# A minibinder against a bacterial SCP2 domain-containing protein

## The starting design

The target is a bacterial SCP2 domain-containing protein, and the binder is a 91-residue helical miniprotein.

Target sequence: MTTRIESPADTPPEVYQYWHKRWCEILSEEHREGILEAGLPGLSFTERVPDAPDGKGYFSYAFDAEGRLDFMEGEGRAVAEYASYEFGFRLLSDPNLDGAKHMEDGSFRIVSEPEHWARLMSLMPILRETCHRTIEEAEKKFDLELPKYW

Starting binder: MKKKKLFNRKVKLFGLLVYLARNQRNPSSGGPDLIPVFMNKMMYGEADYEEMLKYLKDKKENEMKDASKEDLELIDEAIEIAEEIIEIEKE

Folding the sequences together gives this model.
Amino acid sequence: MTTRIESPADTPPEVYQYWHKRWCEILSEEHREGILEAGLPGLSFTERVPDAPDGKGYFSYAFDAEGRLDFMEGEGRAVAEYASYEFGFRLLSDPNLDGAKHMEDGSFRIVSEPEHWARLMSLMPILRETCHRTIEEAEKKFDLELPKYW
Amino acid sequence: MKKKKLFNRKVKLFGLLVYLARNQRNPSSGGPDLIPVFMNKMMYGEADYEEMLKYLKDKKENEMKDASKEDLELIDEAIEIAEEIIEIEKE
């Protein structure tokens, strides 16, 4: 019987680390040209999420000079705040989510470097499809069911 | 080329809208604030820049008479960039 995770925030930390890492790897290997065209090399990001599965309350990632994406320690320059990890996950993965309402009510807030966020979000279709793919890979690798909003 | 210039102008406009949304609107002003709606549409490539331009001009004329110099500069630049985007997209 396959274990079912009901909330994204309840994802086991090792599964969370796996799918986030795979997401970065696939983007770096398969979507480098889009990353370069968006002007993302050298930029760094932090998403503040109070209920992150690893208990840290945030996660950060950066594009190196070659456009390779990976997690980083500490805070990046471009910071955004989300009301919850579930909301951040839904914003990334759910094509039917009304993002404008959540920006209006403060569930999602760009804290710094809004132009950097605009560059990243220009790749949203790629970011989303890669998320869907890595969630499915994580489900197979760990023999569990993760929440899906697609 | 024109595609890169257009992309960079849209990036700049989005940044200005974020700052305008922070500095300007709160629920006490009465009418709905459409800046978050335009920001969201920009994120998904669905923004109507003609509609946005009309909104920004109306906001400046009717809601910002007593705004700070900084806020007036932000909205003036946003208007200018929206006009540039519209012009580039006509080509």
């Amino acid at each position: 019987m396959t274990t079912r995770i009901e909330s994204p925030a309840d994802t086991p930390p090792e599964v969370y680390q796996y799918w986030h890492k795979r997401w970065c790897e696939i983007l770096s290997e398969e979507h480098r040209e889009g990353i370069l065209e968006a002007g993302l090399p050298g930029l760094s990001f932090t998403e503040r999420v109070p209920d992150a599965p690893d208990g840290k309350g945030y996660f950060s990632y950066a594009f190196d000079a070659e456009g390779r994406l990976d997690f980083m320690e500490g805070e990046g320059r471009a910071v955004a705040e989300y009301a919850s990890y579930e909301f951040g996950f839904r914003l990334l993965s759910d094509p039917n989510l009304d993002g404008a309402k959540h920006m209006e009510d403060g569930s999602f807030r760009i804290v710094s470097e809004p132009e950097h966020w605009a560059r990243l979000m220009s790749l949203m279709p790629i970011l989303r499809e890669t998320c869907h793919r890595t969630i499915e890979e994580a489900e197979k690798k760990f023999d569990l069911e993760l929440p899906k909003y697609w | 080329m024109k595609k890169k210039k257009l992309f960079n102008r849209k990036v700049k406009l989005f940044g200005l809208l974020v700052y305008l949304a922070r500095n300007q609107r709160n629920p006490s002003s009465g009418g709905p604030d459409l800046i978050p709606v335009f920001m969201n549409k920009m994120m998904y490539g669905e923004a109507d820049y003609e509609e946005m331009l009309k909104y920004l001009k109306d906001k400046k004329e009717n809601e910002m008479k007593d705004a700070s110099k900084e806020d007036l500069e932000l909205i003036d630049e946003a208007i200018e960039i929206a006009e540039e985007i519209i012009e580039i997209e006509k080509e």

Every structure and every statement about binding here comes from computational prediction, not measurement.

Along binder helix 1, F7, V11, F14, V18 and Y19 lie against a surface formed by target A38, I110, P114, E115, A118, R119 and S122. Binder N8 hydrogen-bonds to target R119, K12 forms a salt bridge with target E115, and R22 bonds to the backbone of target V111. On binder helix 2, P36, M39, N40 and M43 cover target G99, A100, M103, E104 and M121.

## Helix 2 and the far end of helix 1

Round 1 makes R22N+N40F, and predicted affinity stands above that of the starting design. Binder F40 keeps the contact with target G99 and reaches L91, a nonpolar patch that plausibly suits a ring better than an amide. The shorter N22 bonds to the backbone of target I110 instead of V111. Binder P36 gains target M103, while N8 loses its bond to target R119. Neither mutation is tested alone, and both go into the running best.

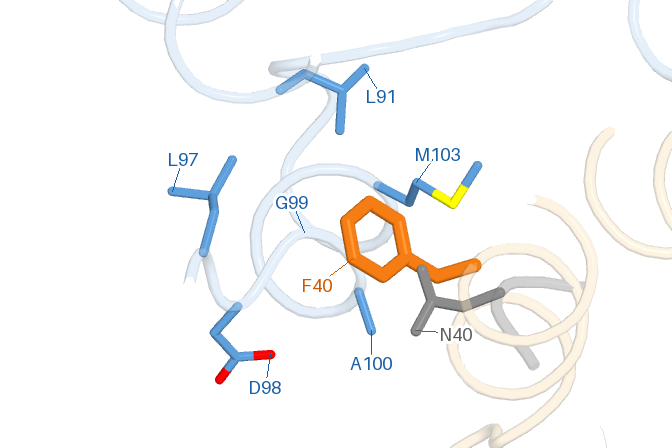
N40F beside target L91, G99, A100 and M103, with the old side chain gray, the new one orange and target residues blue. Here and below, any dashes link polar atoms that lie close in one sampled model; only those that persist from model to model count as bonds in the text.

With G15L+R25T+F40Q in round 2, the modelled complex seems far more loosely bound, and no reliable placement emerges. Binder G15 and the loop residue R25 had only brushed the target, at P114 and E115 and at R109 respectively. Leucine may crowd the first site, and glutamine gives up the ring against target L91, but the effects cannot be separated.

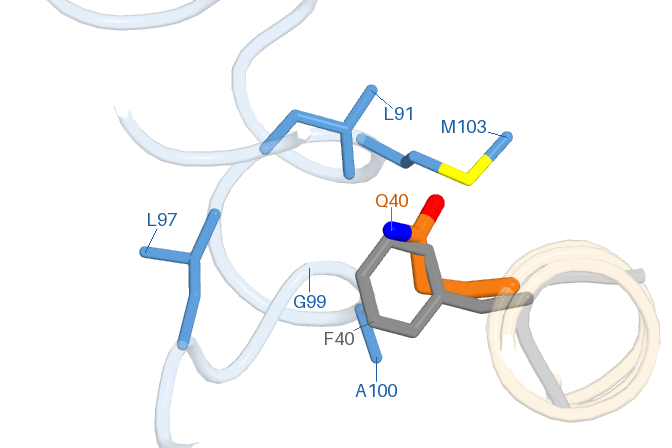
F40Q with target L91, G99, A100 and M103.

In round 3, the M43S substitution sharply reduces predicted affinity. Binder M43 rests on target F108 and M121, whereas the small, polar serine only grazes M121, M124 and P125. The binder shifts: its F14 gains target M121 and its F38 meets A100 and M103, but its F7, P36 and V37 lose target R119, M103 and A100 respectively. In this sequence, methionine appears to help seat helix 2.

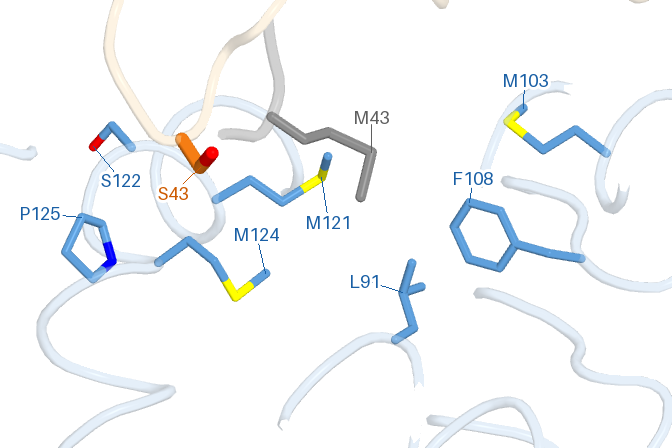
M43S among target L91, M103, F108, M121, M124 and P125.

## Helix 1 near target E115 and R119

With V11Y+V37F+M39A in round 4, the binder is predicted to hold the target far less firmly, and its position becomes uncertain. Binder V11 had fitted against target E115, A118 and R119, V37 against A100, and M39 against M103. Large rings may not fit where the valines sit, and alanine offers M103 little surface. Any of these could be responsible.

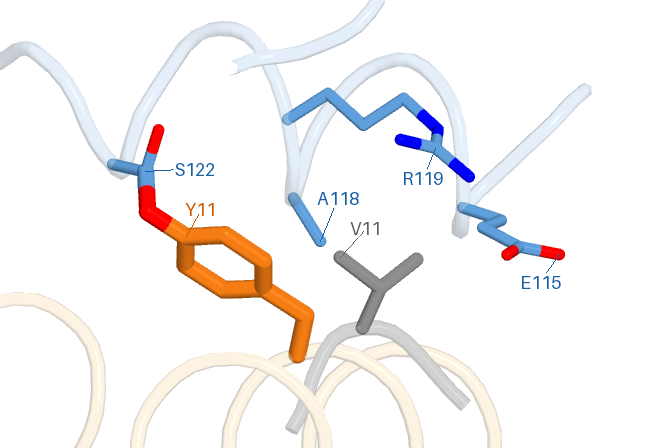
V11Y against target E115, A118, R119 and S122.

Computed affinity after V11R+D33Y, in round 5, falls far below that of the running best, again without a trustworthy pose. Binder D33, in the loop, had only skimmed target E104. Arginine at 11 brings length and positive charge next to target R119. Together with round 4, this suggests that position 11 needs a compact side chain, although it never changes alone.

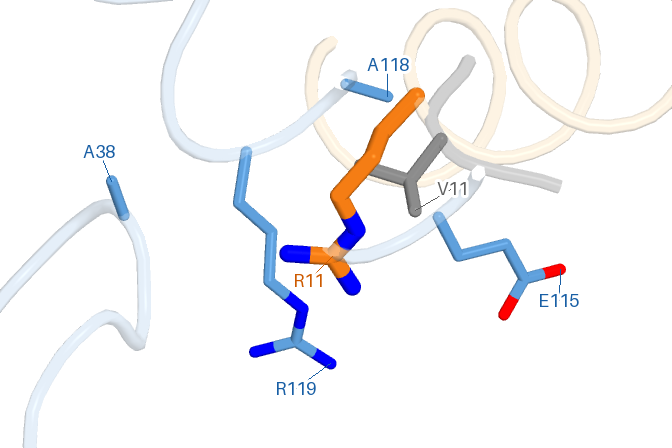
V11R beside target A38, E115, A118 and R119.

With F7K in round 6, the predicted complex seems much more loosely bound. Binder F7 spreads its ring over target A38, R119 and S122, while lysine makes only glancing contact with E37 and A38. Nearness to the acidic E37 apparently cannot replace that broad packing.

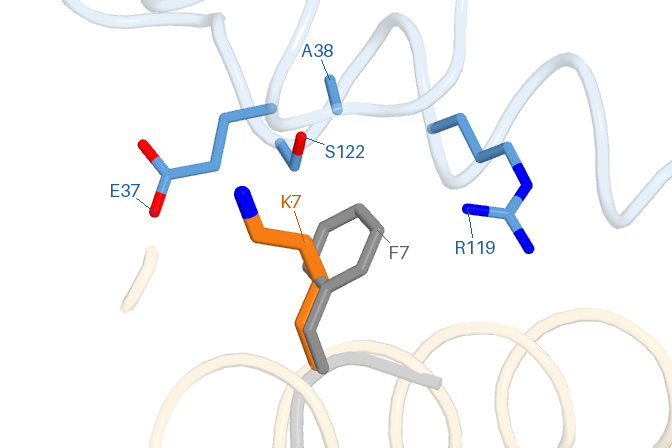
F7K with target E37, A38, R119 and S122.

The K12R substitution in round 7 is essentially neutral for predicted affinity. Arginine keeps the positive charge and the salt bridge to target E115. The running best retains lysine.

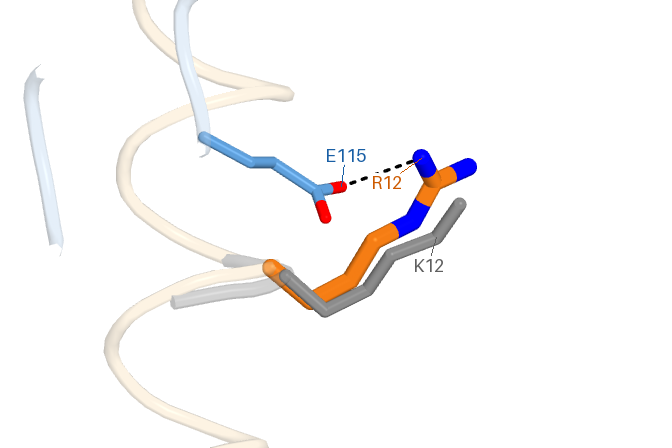
K12R next to target E115.

## The face over target M103, the loop and helix 3

With F40H in round 8, the binder is expected to hold the target about as firmly. Histidine lies on target G99 and M103, giving up L91, and binder M39 loses its contact with M103. A smaller, more polar ring seems to serve, so the L91 contact looks dispensable. F40 stays.

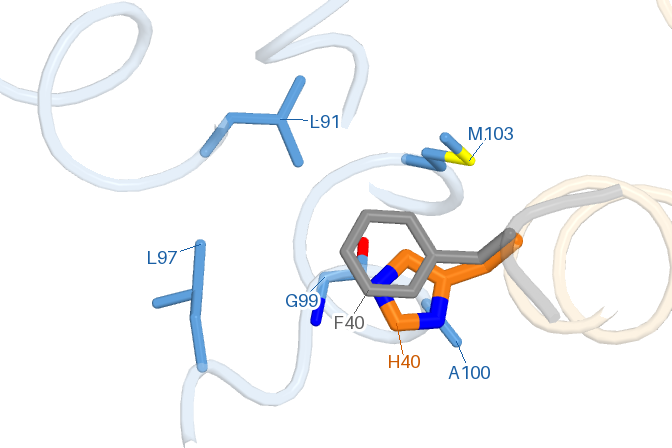
F40H near target L91, G99, A100 and M103.

Round 9 makes K54E, and predicted affinity is roughly level with that of the running best. Neither side chain at this helix 3 position has lasting contact with the target, which probably explains why reversing the charge matters little. The mutation is not kept.

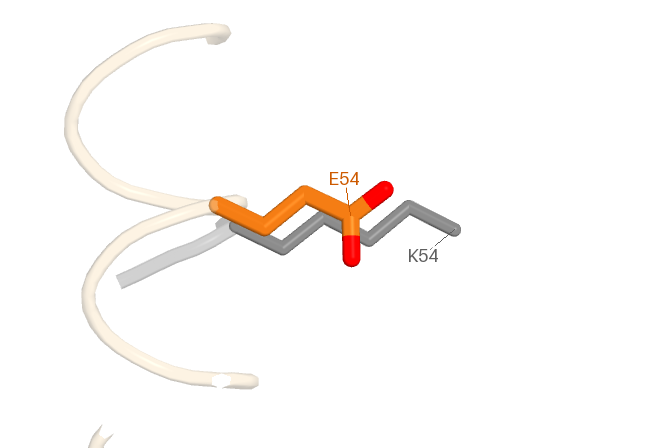
K54E, with no target residue close enough to draw.

With G15L+R25N+F40S in round 10, the modelled complex seems far looser, and the binder has no dependable placement. As in round 2, leucine goes in beside target P114 and E115, binder R25 is replaced near target R109, and position 40 loses its ring. Because these rounds share all three features, they cannot single one out.

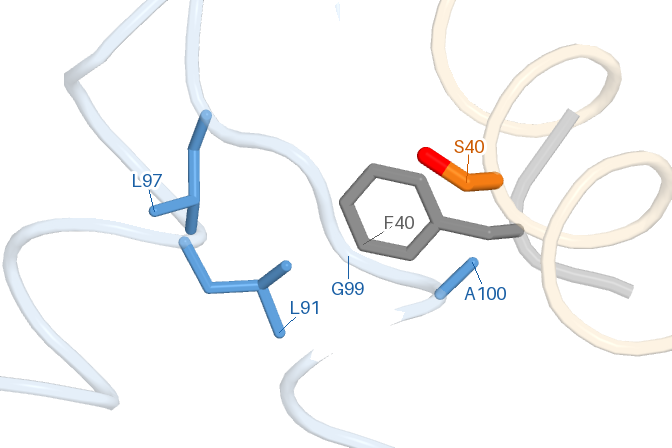
F40S with target L91, L97, G99 and A100.

In round 11, the A21H substitution enhances predicted affinity. Binder A21, on helix 1, makes no steady contact, but histidine is long enough to lie against target M103 and can also hydrogen-bond to its backbone. The bond from binder N8 to target R119 returns, and binder P36 gains target A100. The added reach is the likely benefit, and H21 joins the running best.

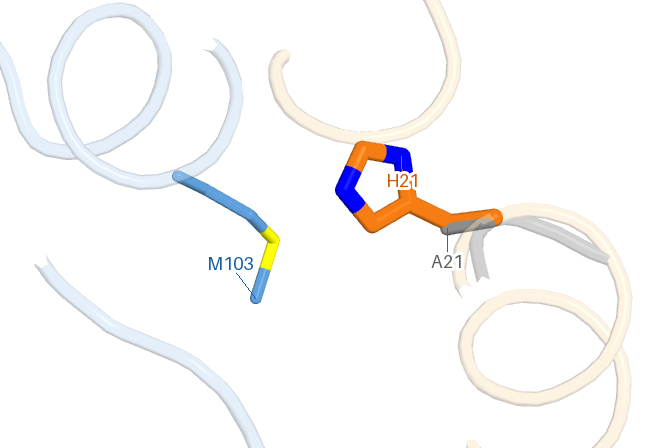
A21H beside target M103.

With G31K+M39I+M43S in round 12, the binder is predicted to hold the target more firmly. Loop position 31 stays clear of the target, binder I39 takes over the contact with target M103, and S43 touches target M121 as the methionine did. Binder F14 and F40 now also reach M121.

M43S alone was very costly in round 3, so its effect evidently depends on context. With H21, K31 and I39 present, the neighbouring rings may be able to use the space that methionine leaves. No single mutation can be credited, and all three are carried forward.

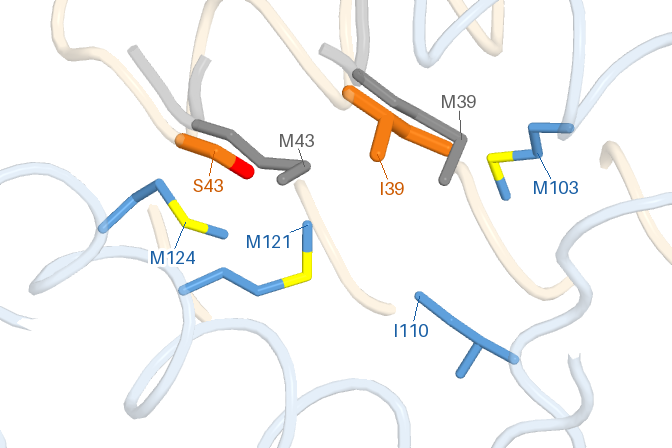
M43S and M39I with target M103, I110, M121 and M124.

## The loop and the length of helix 1

Computed affinity after Q24K, in round 13, stands about level with that of the running best. This loop position does not engage the target as glutamine or lysine, so the new charge has no evident partner. Q24 remains.

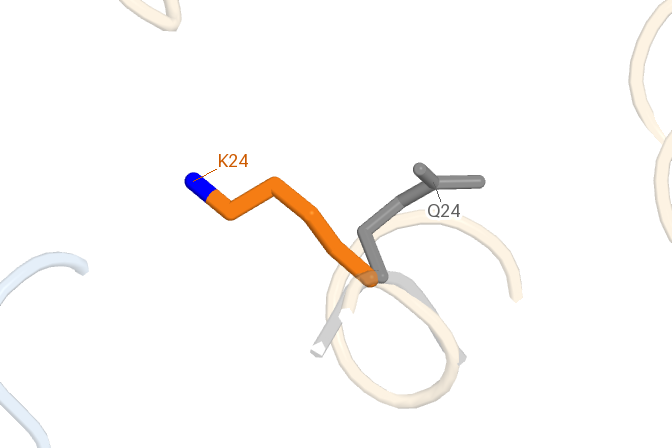
Q24K, with no target residue near enough to show.

With K12D in round 14, the predicted complex seems about as tightly bound. Aspartate loses the salt bridge to target E115 and makes no steady contact in its place. The bridge therefore appears to contribute little, as is common for ion pairs exposed to water. K12 is retained.

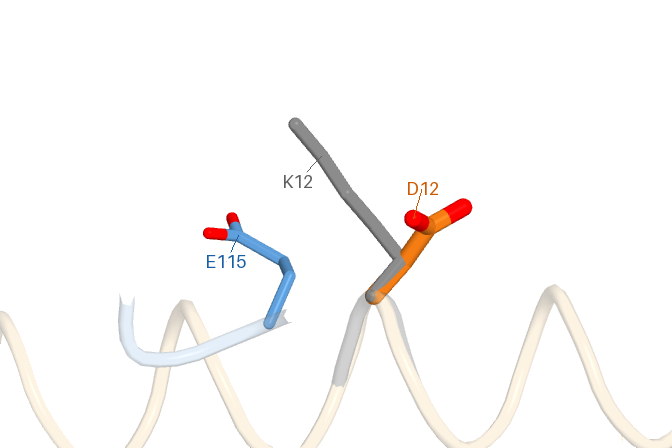
K12D next to target E115.

The G15A substitution in round 15 is close to neutral for predicted affinity. The added methyl turns a faint touch on target P114 and E115 into proper packing, with no clear gain. There is apparently room for alanine, though perhaps not for the leucine of rounds 2 and 10. The running best keeps glycine.

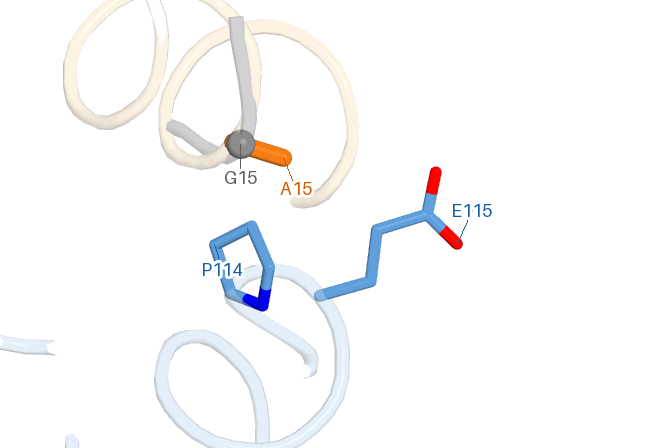
G15A against target P114 and E115.

With F7L+K12Q+P36E in round 16, the binder is expected to hold the target much less firmly. Binder L7 keeps target A38 but loses R119 and S122, and Q12 only grazes target E115. Binder E36 keeps target M103 but loses A100 and E104, whose like charge may repel it. Binder H21 and I39 both come off M103, and new contacts from binder F14 to target P114 and Y44 to L91 do not compensate. Since position 12 tolerates even aspartate, F7L and P36E are the likelier causes.

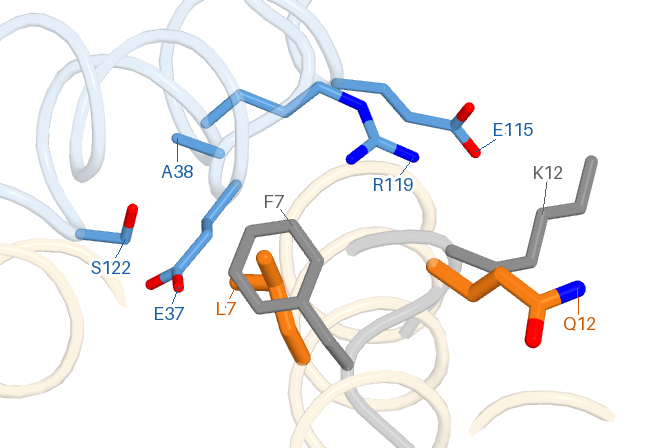
F7L and K12Q with target E37, A38, E115, R119 and S122.

## The final interface

The best design overall comes from round 12 and carries A21H+R22N+G31K+M39I+N40F+M43S. It is predicted to bind far better than the starting design, and its interface is modelled with confidence.

Final binder: MKKKKLFNRKVKLFGLLVYLHNNQRNPSSGKPDLIPVFIFKMSYGEADYEEMLKYLKDKKENEMKDASKEDLELIDEAIEIAEEIIEIEKE

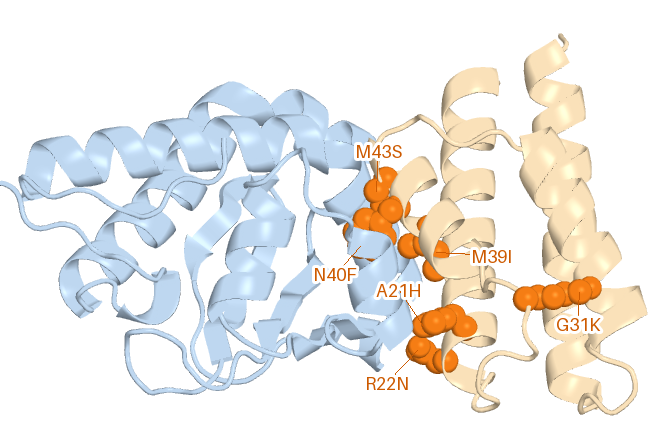
The whole final complex, with the target pale blue, the binder pale orange and side chains that differ from the start as orange spheres.

## What this target wants

On binder helix 1, the predictions favor phenylalanine at 7 over target A38, R119 and S122, a compact valine at 11, and glycine or alanine at 15. Binder F14 and V18, never varied, supply nonpolar packing around target I110. Histidine at 21 reaches target M103, and N22 bonds to the backbone of target I110.

On helix 2, they favor nonpolar cover for target A100, M103 and M121, using P36, V37, methionine or isoleucine at 39, and a ring at 40, where phenylalanine and histidine fare alike. Binder Y44, also never varied, rests on target M124 and bonds to R128. Serine at 43 is favored only in the company of H21, K31 and I39.

Charge at binder positions 12, 24 and 54 makes little predicted difference. The clearest things to avoid are lysine at 7 and shrinking 43 in isolation. Leucine at 7, bulk at 11 or 15, acid at 36 and a small or ringless polar replacement for F40 are also suspect, though each is seen only alongside other mutations.